# Meeting a charged, helical surface: an antibody on a hemerythrin-like protein

How does an antibody grip a surface where acids and bases sit almost side by side? A side chain that suits one charge may be repelled by its neighbor, and a greasy one may leave both without a partner. This site poses that problem along its helices and adjoining loops, and adds a patch of small and greasy residues at one edge. The target is a hemerythrin-like domain-containing protein from Pseudomonadota, and the sequence shown may be one domain of it.

Target sequence: MAYFTWSEELRVGNSFIDSDHQKLISLVNRLHDAMAQGHGKDILGKIFDELIRYTREHFTREEEHMQKIRYADFAAHKQEHDKLIKDVVDLQSKFNAGNGMLSVQVSGFLRNWLVNHIMKTDTKLASALQAA

The binder is an antibody Fv, a heavy and a light variable domain, numbered sequentially along each chain.

Starting design: VH: DVQLQESGPSLVKPSQTLSLTCSVTGDSISRRLWSWIRKFPGNRLEYMGYVNKFGLTNYNPSLKSRISITRDTSKNQYYLDLNSVTTEDTATYYCANGPAKYWGQGTLVTVSA VL: DIVLTQSPATLSVTPGNSVSLSCRASQSVENVLHWYQQKSHESPRLLIKYAKESISGIPSRFSGSGSGTDFTLSINSVETEDFGMYFCQQGFGDPFTFGGGTKLEIK

Structure prediction before any mutation:
Amino acid sequence: MAYFTWSEELRVGNSFIDSDHQKLISLVNRLHDAMAQGHGKDILGKIFDELIRYTREHFTREEEHMQKIRYADFAAHKQEHDKLIKDVVDLQSKFNAGNGMLSVQVSGFLRNWLVNHIMKTDTKLASALQAA
Amino acid sequence: DVQLQESGPSLVKPSQTLSLTCSVTGDSISRRLWSWIRKFPGNRLEYMGYVNKFGLTNYNPSLKSRISITRDTSKNQYYLDLNSVTTEDTATYYCANGPAKYWGQGTLVTVSA
Amino acid sequence: DIVLTQSPATLSVTPGNSVSLSCRASQSVENVLHWYQQKSHESPRLLIKYAKESISGIPSRFSGSGSGTDFTLSINSVETEDFGMYFCQQGFGDPFTFGGGTKLEIK
């Protein structure tokens, strides 16, 4: 059983959003599994860096589509994106400096954030994109 | 215990609309993703599209100008409409959840003059 | 479309032996790959979801492995009830697609 199980209930019906979310979940699972297997800081750091990079790319794709359709809730949605990016970059900095030994907290935080963001915020975007 | 059953015509003439109903028991259709899948002669399967728990749809691009999937949560049913059918639409049509643990029995729909 | 190529097209096996069925994707589908069995005159039956996840009510002799582009369904100690068609399906890229199938038959 994967740590973060994809469920079709998380599928919002937009092709790139759903594909990106499934890939993000896969990256969260890779990070969690590497921690559970006792991999060292170098391996964990590489996986975490890839997760952050892909998250930025995903948020950029969503935000570009929001701008294209002049999405009414763009500012609020982007604020959620910016908050997560700040939080994960702060965690990355602590981890790289040897102050962040909170691997379980990171995978749990990301899982909870993604589920909440998808269910509450991305569903509204998917609905707006389908109507455009 | 979830059960799905397709209903609708077994014979449709070319250029008409194929309309099928999937009746679901044992779960609320508002809680899951529900799909239409068809199997052509020769054992080729095609995923036609779905309606998710939010009522949002996604259609196979090869069908998007002809396909509509809708639902009625009060009847616990969802529907397939496929417009402008040709003989190439002859297939066994299945309703299913996603990922498809539960399938209907399938209904053969033949398109011929 | 993401093409799923299943091999072999036909696999003959003596009951009691173990087999492996291959599904290769034309591009990565991450772990969003499902396996189905379909016997004559029956609806498909989900065996494995998300490449490796077991399904309640499916015998433990069925297992899945792989990720990305290369996936395997393994059947340990094939039973006579296992003969039929096997399909893989990806749910990562739109449209979702199925493989062409592998027929498992008695040797």

Every structure and every outcome below is computed by a prediction model; no experiment has tested them. Each mutant is compared with the current lead, which at first is the starting design.

## The third and second light loops

Q: Light Phe96, in the third light loop, packs on target Arg11, with target Glu8 close by. What does the mutation F96K do, putting a positive charge in place of an aromatic ring?

A: Predicted binding is stronger, and the mutant becomes the current lead. Light Lys96 forms a salt bridge with target Glu8, though it also sits near the like charge of target Arg11. The likely reason is that attraction to the acid outweighs the repulsion. Nearby, light Tyr50 trades its hydrogen bond with target Glu8 for one to the backbone of target Trp6.

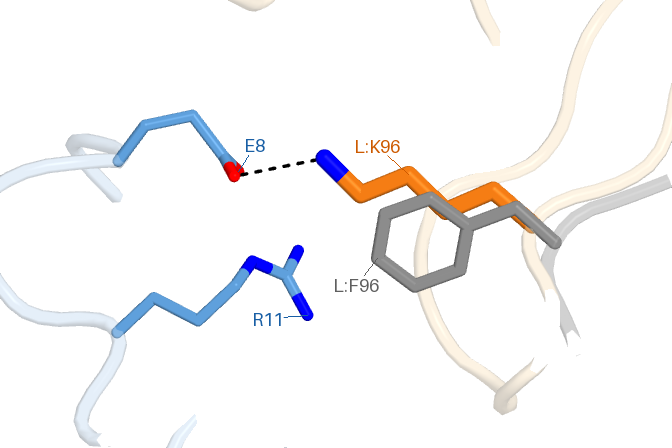
Light F96K beside target Glu8 and Arg11, with the old side chain in gray, the new one in orange and the target's residues in blue. Throughout, dashed lines are the polar contacts of just the one model drawn; the text follows the consensus of the predictions, so the two can differ.

Q: Light Glu53, in the second light loop, packs on target Met1 at the start of the target chain. Does its charge matter? The mutation E53Q removes it and keeps nearly the same size.

A: Predicted binding is unchanged, and the current lead stays. Light Gln53 leaves target Met1 and only grazes target Thr5. The acid has no charged partner here, which probably explains why losing it costs so little.

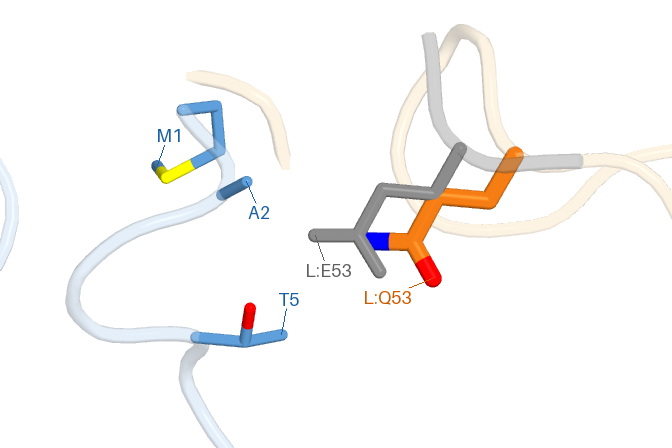
Light E53Q near target Met1, Ala2 and Thr5.

## The second heavy loop

Q: Heavy Thr57 makes a hydrogen bond through its own backbone to target Gln130. If the side chain is not what bonds, can it become greasy, as in the mutation T57I?

A: The mutant is predicted to bind worse, so heavy Thr57 remains. Heavy Ile57 keeps the backbone bond to target Gln130, and light Asp94 even gains a salt bridge with target Arg11. The contacts do not explain the loss. They show only that keeping this bond is not enough.

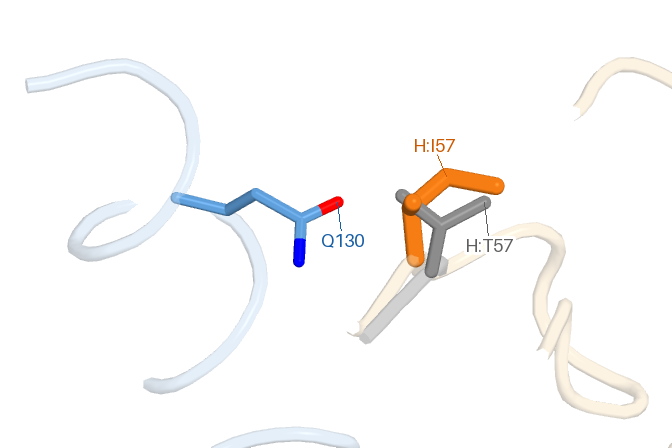
Heavy T57I beside target Gln130.

Q: Heavy Leu56 packs on target Ala126, Ser127 and Gln130. What happens when the mutation L56G strips that side chain away?

A: The mutation is predicted to weaken binding greatly, and it is not carried forward. Heavy Gly56 has only a faint touch on target Gln130. Glycine has no side chain to cover the small residues of this helix, and that lost greasy contact is the likely cause.

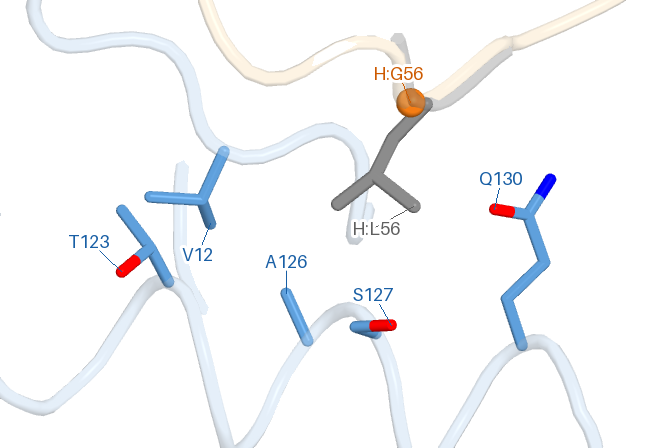
Heavy L56G beside target Val12, Thr123, Ala126, Ser127 and Gln130.

Q: Heavy Tyr50 packs on target Arg11 and Gly13. Could a small polar residue do the same job, as the mutation Y50T proposes?

A: Predicted binding is much weaker, and heavy Tyr50 stays in the current lead. The model cannot place the mutant reliably, so there are no new contacts to read. Threonine is far smaller and lacks the aromatic ring, so it probably cannot replace the broad contact tyrosine makes.

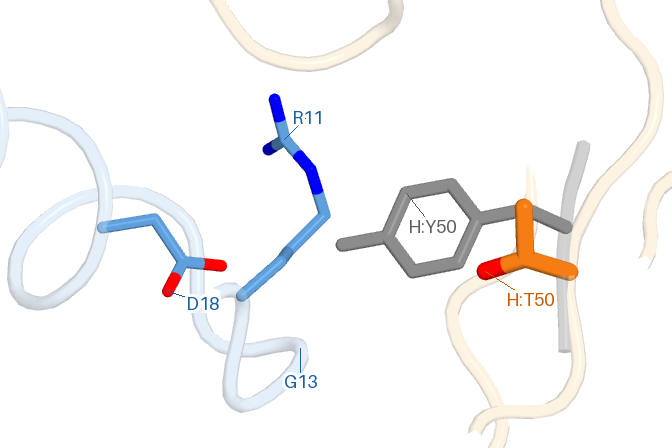
Heavy Y50T near target Arg11, Gly13 and Asp18.

## The first light loop and the third heavy loop

Q: Light Val32 packs on target Gln22. The mutation V32I adds a single carbon to this greasy side chain. Is that enough to matter?

A: Predicted binding is unchanged, and the current lead is kept. Light Ile32 packs on target Trp6 instead of target Gln22, while light Glu30 loses its packing on target Lys23. The two side chains are close in size and equally greasy, which may be why the swap comes out even.

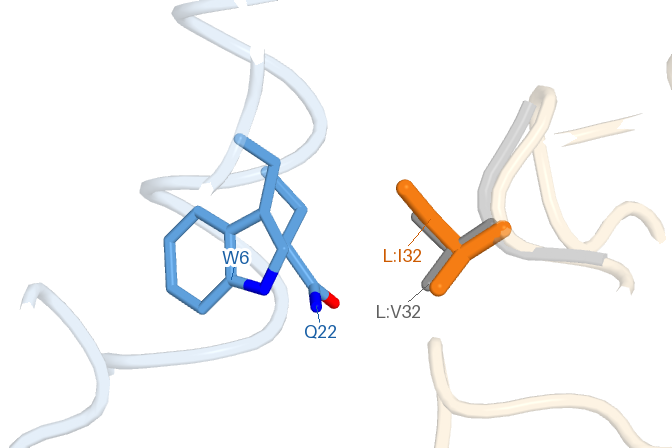
Light V32I beside target Trp6 and Gln22.

Q: Heavy Gly98, in the third heavy loop, makes only slight contact with target Glu8. Is there room here for a large aromatic side chain, as in the mutation G98Y?

A: The mutant is predicted to bind far worse, and glycine stays. No dependable placement of heavy Tyr98 comes out of the model. Tyrosine brings a bulky ring where there was no side chain at all, so crowding is a reasonable guess, though no contact confirms it.

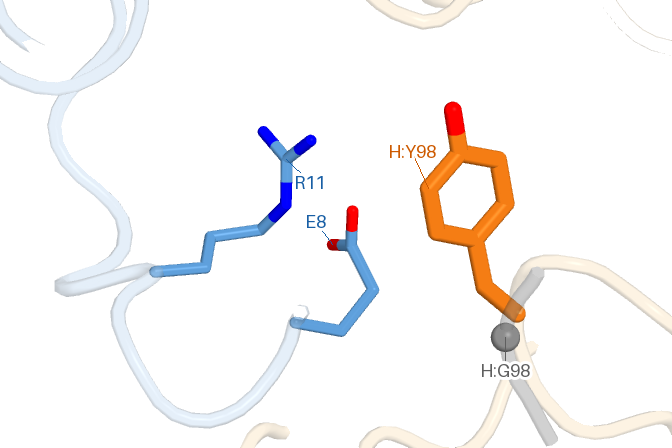
Heavy G98Y near target Glu8 and Arg11.

## The greasy edge of the second heavy loop

Q: Heavy Leu56 still covers target Ala126, Ser127 and Gln130. The mutation L56I keeps the size and greasiness but changes the branching. Does the shape matter?

A: Predicted binding is unchanged, and leucine remains in the current lead. Heavy Ile56 still packs on target Ala126 and Ser127, and gives up target Gln130. Set beside the glycine mutant, this suggests that a greasy side chain of this size is what counts, more than its exact shape.

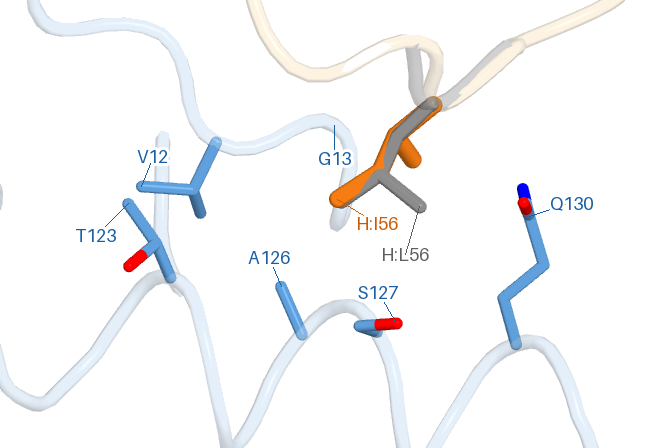
Heavy L56I beside target Val12, Gly13, Thr123, Ala126, Ser127 and Gln130.

Q: Heavy Phe54 packs on target Met119 and Thr123, an apparently natural greasy contact. What does the mutation F54N do by putting a smaller, polar side chain there?

A: The mutation is predicted to strengthen binding, and the mutant is the new current lead. Yet heavy Asn54 merely brushes target Thr123, and the packing on target Met119 is gone. The contacts do not account for the gain. What they do show is that a visible greasy contact is not always worth keeping.

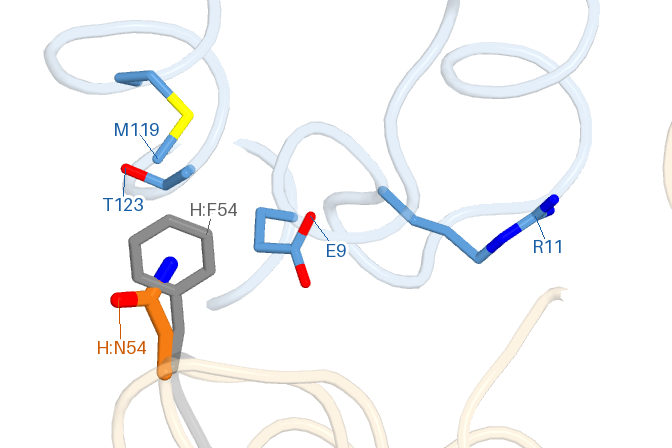
Heavy F54N near target Glu9, Arg11, Met119 and Thr123.

## An acid on light loop one, a proline on heavy loop three

Q: In the current lead, light Glu30 forms a salt bridge with target Lys23, packs on it, and hydrogen-bonds to target Ser26. How does the greasy replacement E30L fare?

A: Predicted binding is much weaker, and light Glu30 is retained. The mutant has no pose firm enough to interpret. Leucine is similar in size but has no charge to offer target Lys23, so the lost pairing is the likely cause.

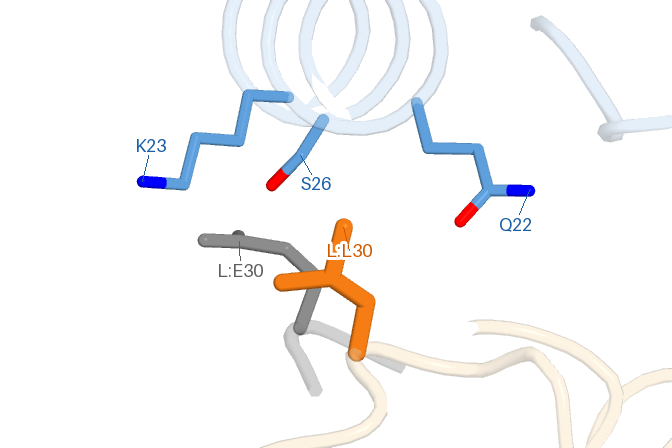
Light E30L beside target Gln22, Lys23 and Ser26.

Q: Heavy Pro99 lightly touches target Glu8. The mutation P99D places an acid next to that acid. Does like charge spoil the site?

A: It does not: predicted binding is improved, and the mutant takes over as the current lead. Heavy Asp99 touches target Glu8 just as lightly as proline did. Nothing in these contacts explains the gain, so its cause stays open.

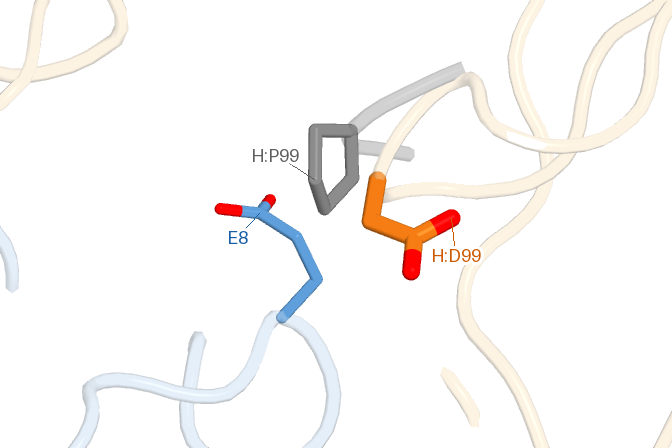
Heavy P99D near target Glu8.

## The second and third light loops again

Q: Light Glu53 now has only a loose touch on target Met1 and Ala2. Would a large aromatic side chain, from the mutation E53Y, make more of these small and greasy neighbors?

A: Predicted binding is unchanged, and the current lead stands. Light Tyr53 does pack on target Met1 and Ala2, so the contact grows without any predicted benefit. Together with the glutamine mutant, this suggests a position that tolerates different side chains.

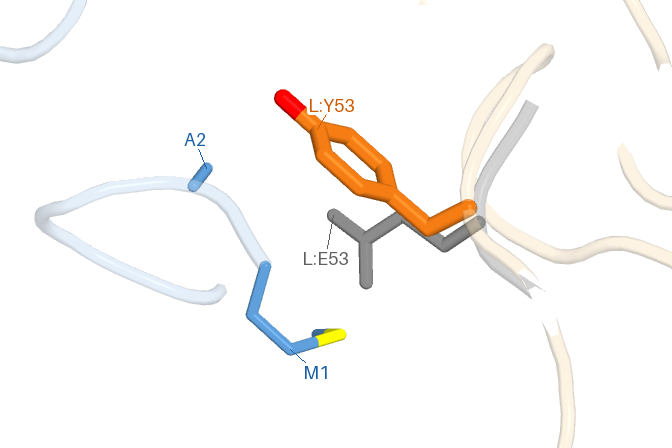
Light E53Y beside target Met1 and Ala2.

Q: Light Phe92 packs on target Ser19 and Gln22, and its backbone hydrogen-bonds to target Ser19. Next to it, light Gly93 grazes target Ser19. What follows when the mutations F92V and G93L arrive together?

A: The double mutant is predicted to bind far worse, and neither mutation is kept. Light Val92 has only weak contact with target Ser19 and Gln22, and its backbone bond is lost. Light Leu93 skims target Ser15 and Ser19. Valine's smaller size may account for the lost packing, but the pair cannot be separated, so the blame cannot be assigned to either one.

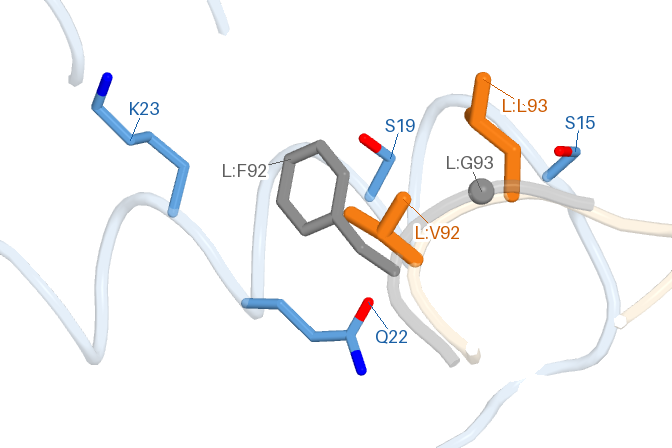
Light F92V and G93L near target Ser15, Ser19, Gln22 and Lys23.

Q: Light Tyr50 packs on target Trp6 and hydrogen-bonds to its backbone, while light Gly93 still grazes target Ser19. What if Y50A removes the first side chain as G93D adds an acid at the second?

A: Predicted binding is stronger, and both mutations enter the current lead. Light Ala50 has no lasting contact with the target, and light Asp93 touches target Ser19 as slightly as glycine did. The new contacts lie elsewhere: heavy Asp99 now packs on target Glu8 and hydrogen-bonds to its backbone, despite the like charge, while heavy Asn58 loses its bond to the backbone of target Gly13. That new bond may contribute, but the credit cannot be divided between the two mutations.

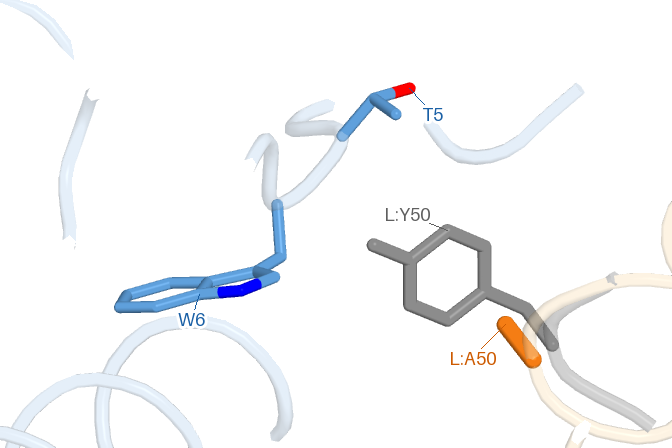
Light Y50A near target Thr5 and Trp6.

## The first heavy loop

Q: Heavy Leu33 packs on target Glu8 and Arg11, and its backbone hydrogen-bonds to target Glu9. Could a more polar ring serve here, as in the mutation L33H?

A: Predicted binding is much weaker, and leucine stays. The model settles on no reliable position for heavy His33. Histidine is less greasy than leucine, which may be what this spot cannot afford.

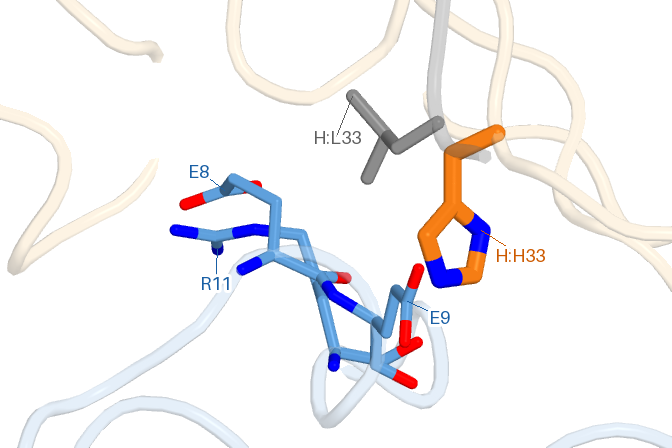
Heavy L33H beside target Glu8, Glu9 and Arg11.

Q: Heavy Arg32 packs on target Glu9, next to heavy Leu33 with its contacts to target Glu8, Glu9 and Arg11. What do the mutations R32P and L33Y do as a pair?

A: The pair is predicted to weaken binding severely, and the current lead is unchanged. Again no trustworthy placement emerges. Proline removes a positive charge that sits beside an acid, a plausible cost, but the tyrosine arrives with it and the two effects cannot be told apart.

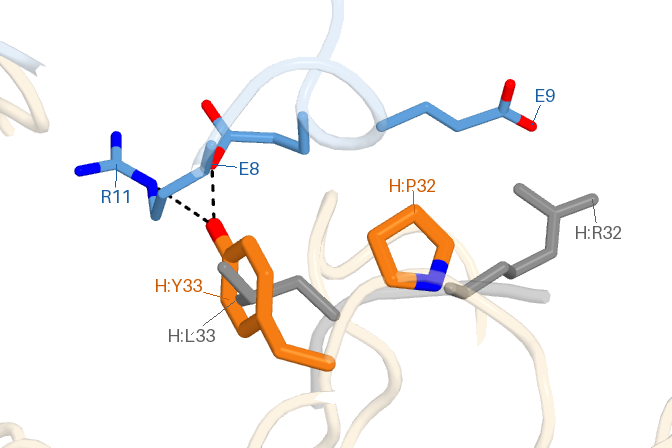
Heavy R32P and L33Y near target Glu8, Glu9 and Arg11.

## What this target wants from a binder

The best design overall is the lead that carries light F96K, Y50A and G93D with heavy F54N and P99D. Its predicted binding is much stronger than that of the starting design, and its modelled interface is confident.

Final design: VH: DVQLQESGPSLVKPSQTLSLTCSVTGDSISRRLWSWIRKFPGNRLEYMGYVNKNGLTNYNPSLKSRISITRDTSKNQYYLDLNSVTTEDTATYYCANGDAKYWGQGTLVTVSA VL: DIVLTQSPATLSVTPGNSVSLSCRASQSVENVLHWYQQKSHESPRLLIKAAKESISGIPSRFSGSGSGTDFTLSINSVETEDFGMYFCQQGFDDPKTFGGGTKLEIK

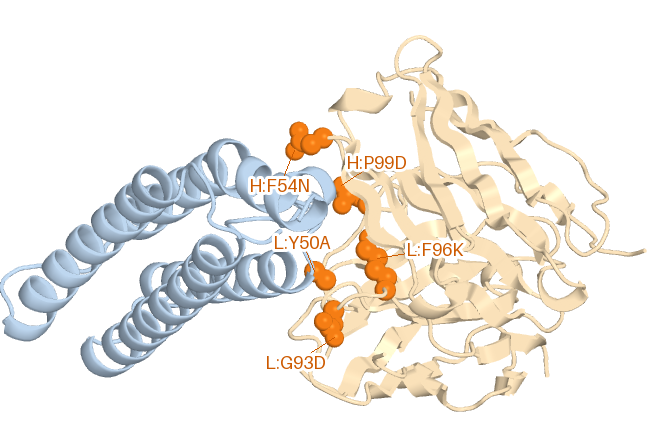
The whole final complex, with the target in pale blue, the binder in pale orange and the side chains that differ from the start as orange spheres.

The predictions favor matching charges where a partner is within reach. Light position 96 does better with lysine, which pairs with target Glu8, than with phenylalanine. Light position 30 calls for an acid facing target Lys23, and leucine is a poor substitute.

They also favor a few well-placed greasy or aromatic side chains. Heavy position 56 needs leucine or isoleucine over target Ala126 and Ser127, not glycine. Heavy position 50 favors tyrosine over threonine, and heavy position 33 favors leucine over histidine. Light Phe92 and heavy Arg32 look worth keeping, but each was changed only alongside a neighbor, so that advice is tentative.

More contact is not always better. Heavy position 54 favors asparagine over the phenylalanine that packs more, and heavy position 98 favors glycine over bulky tyrosine. Heavy position 57 favors threonine over isoleucine, for reasons the contacts do not show. Heavy position 99 favors aspartate over proline, even beside an acid. Light positions 53 and 32 tolerate the changes tried, so they offer little to gain. Alanine at light 50 and aspartate at light 93 are favored only as a pair.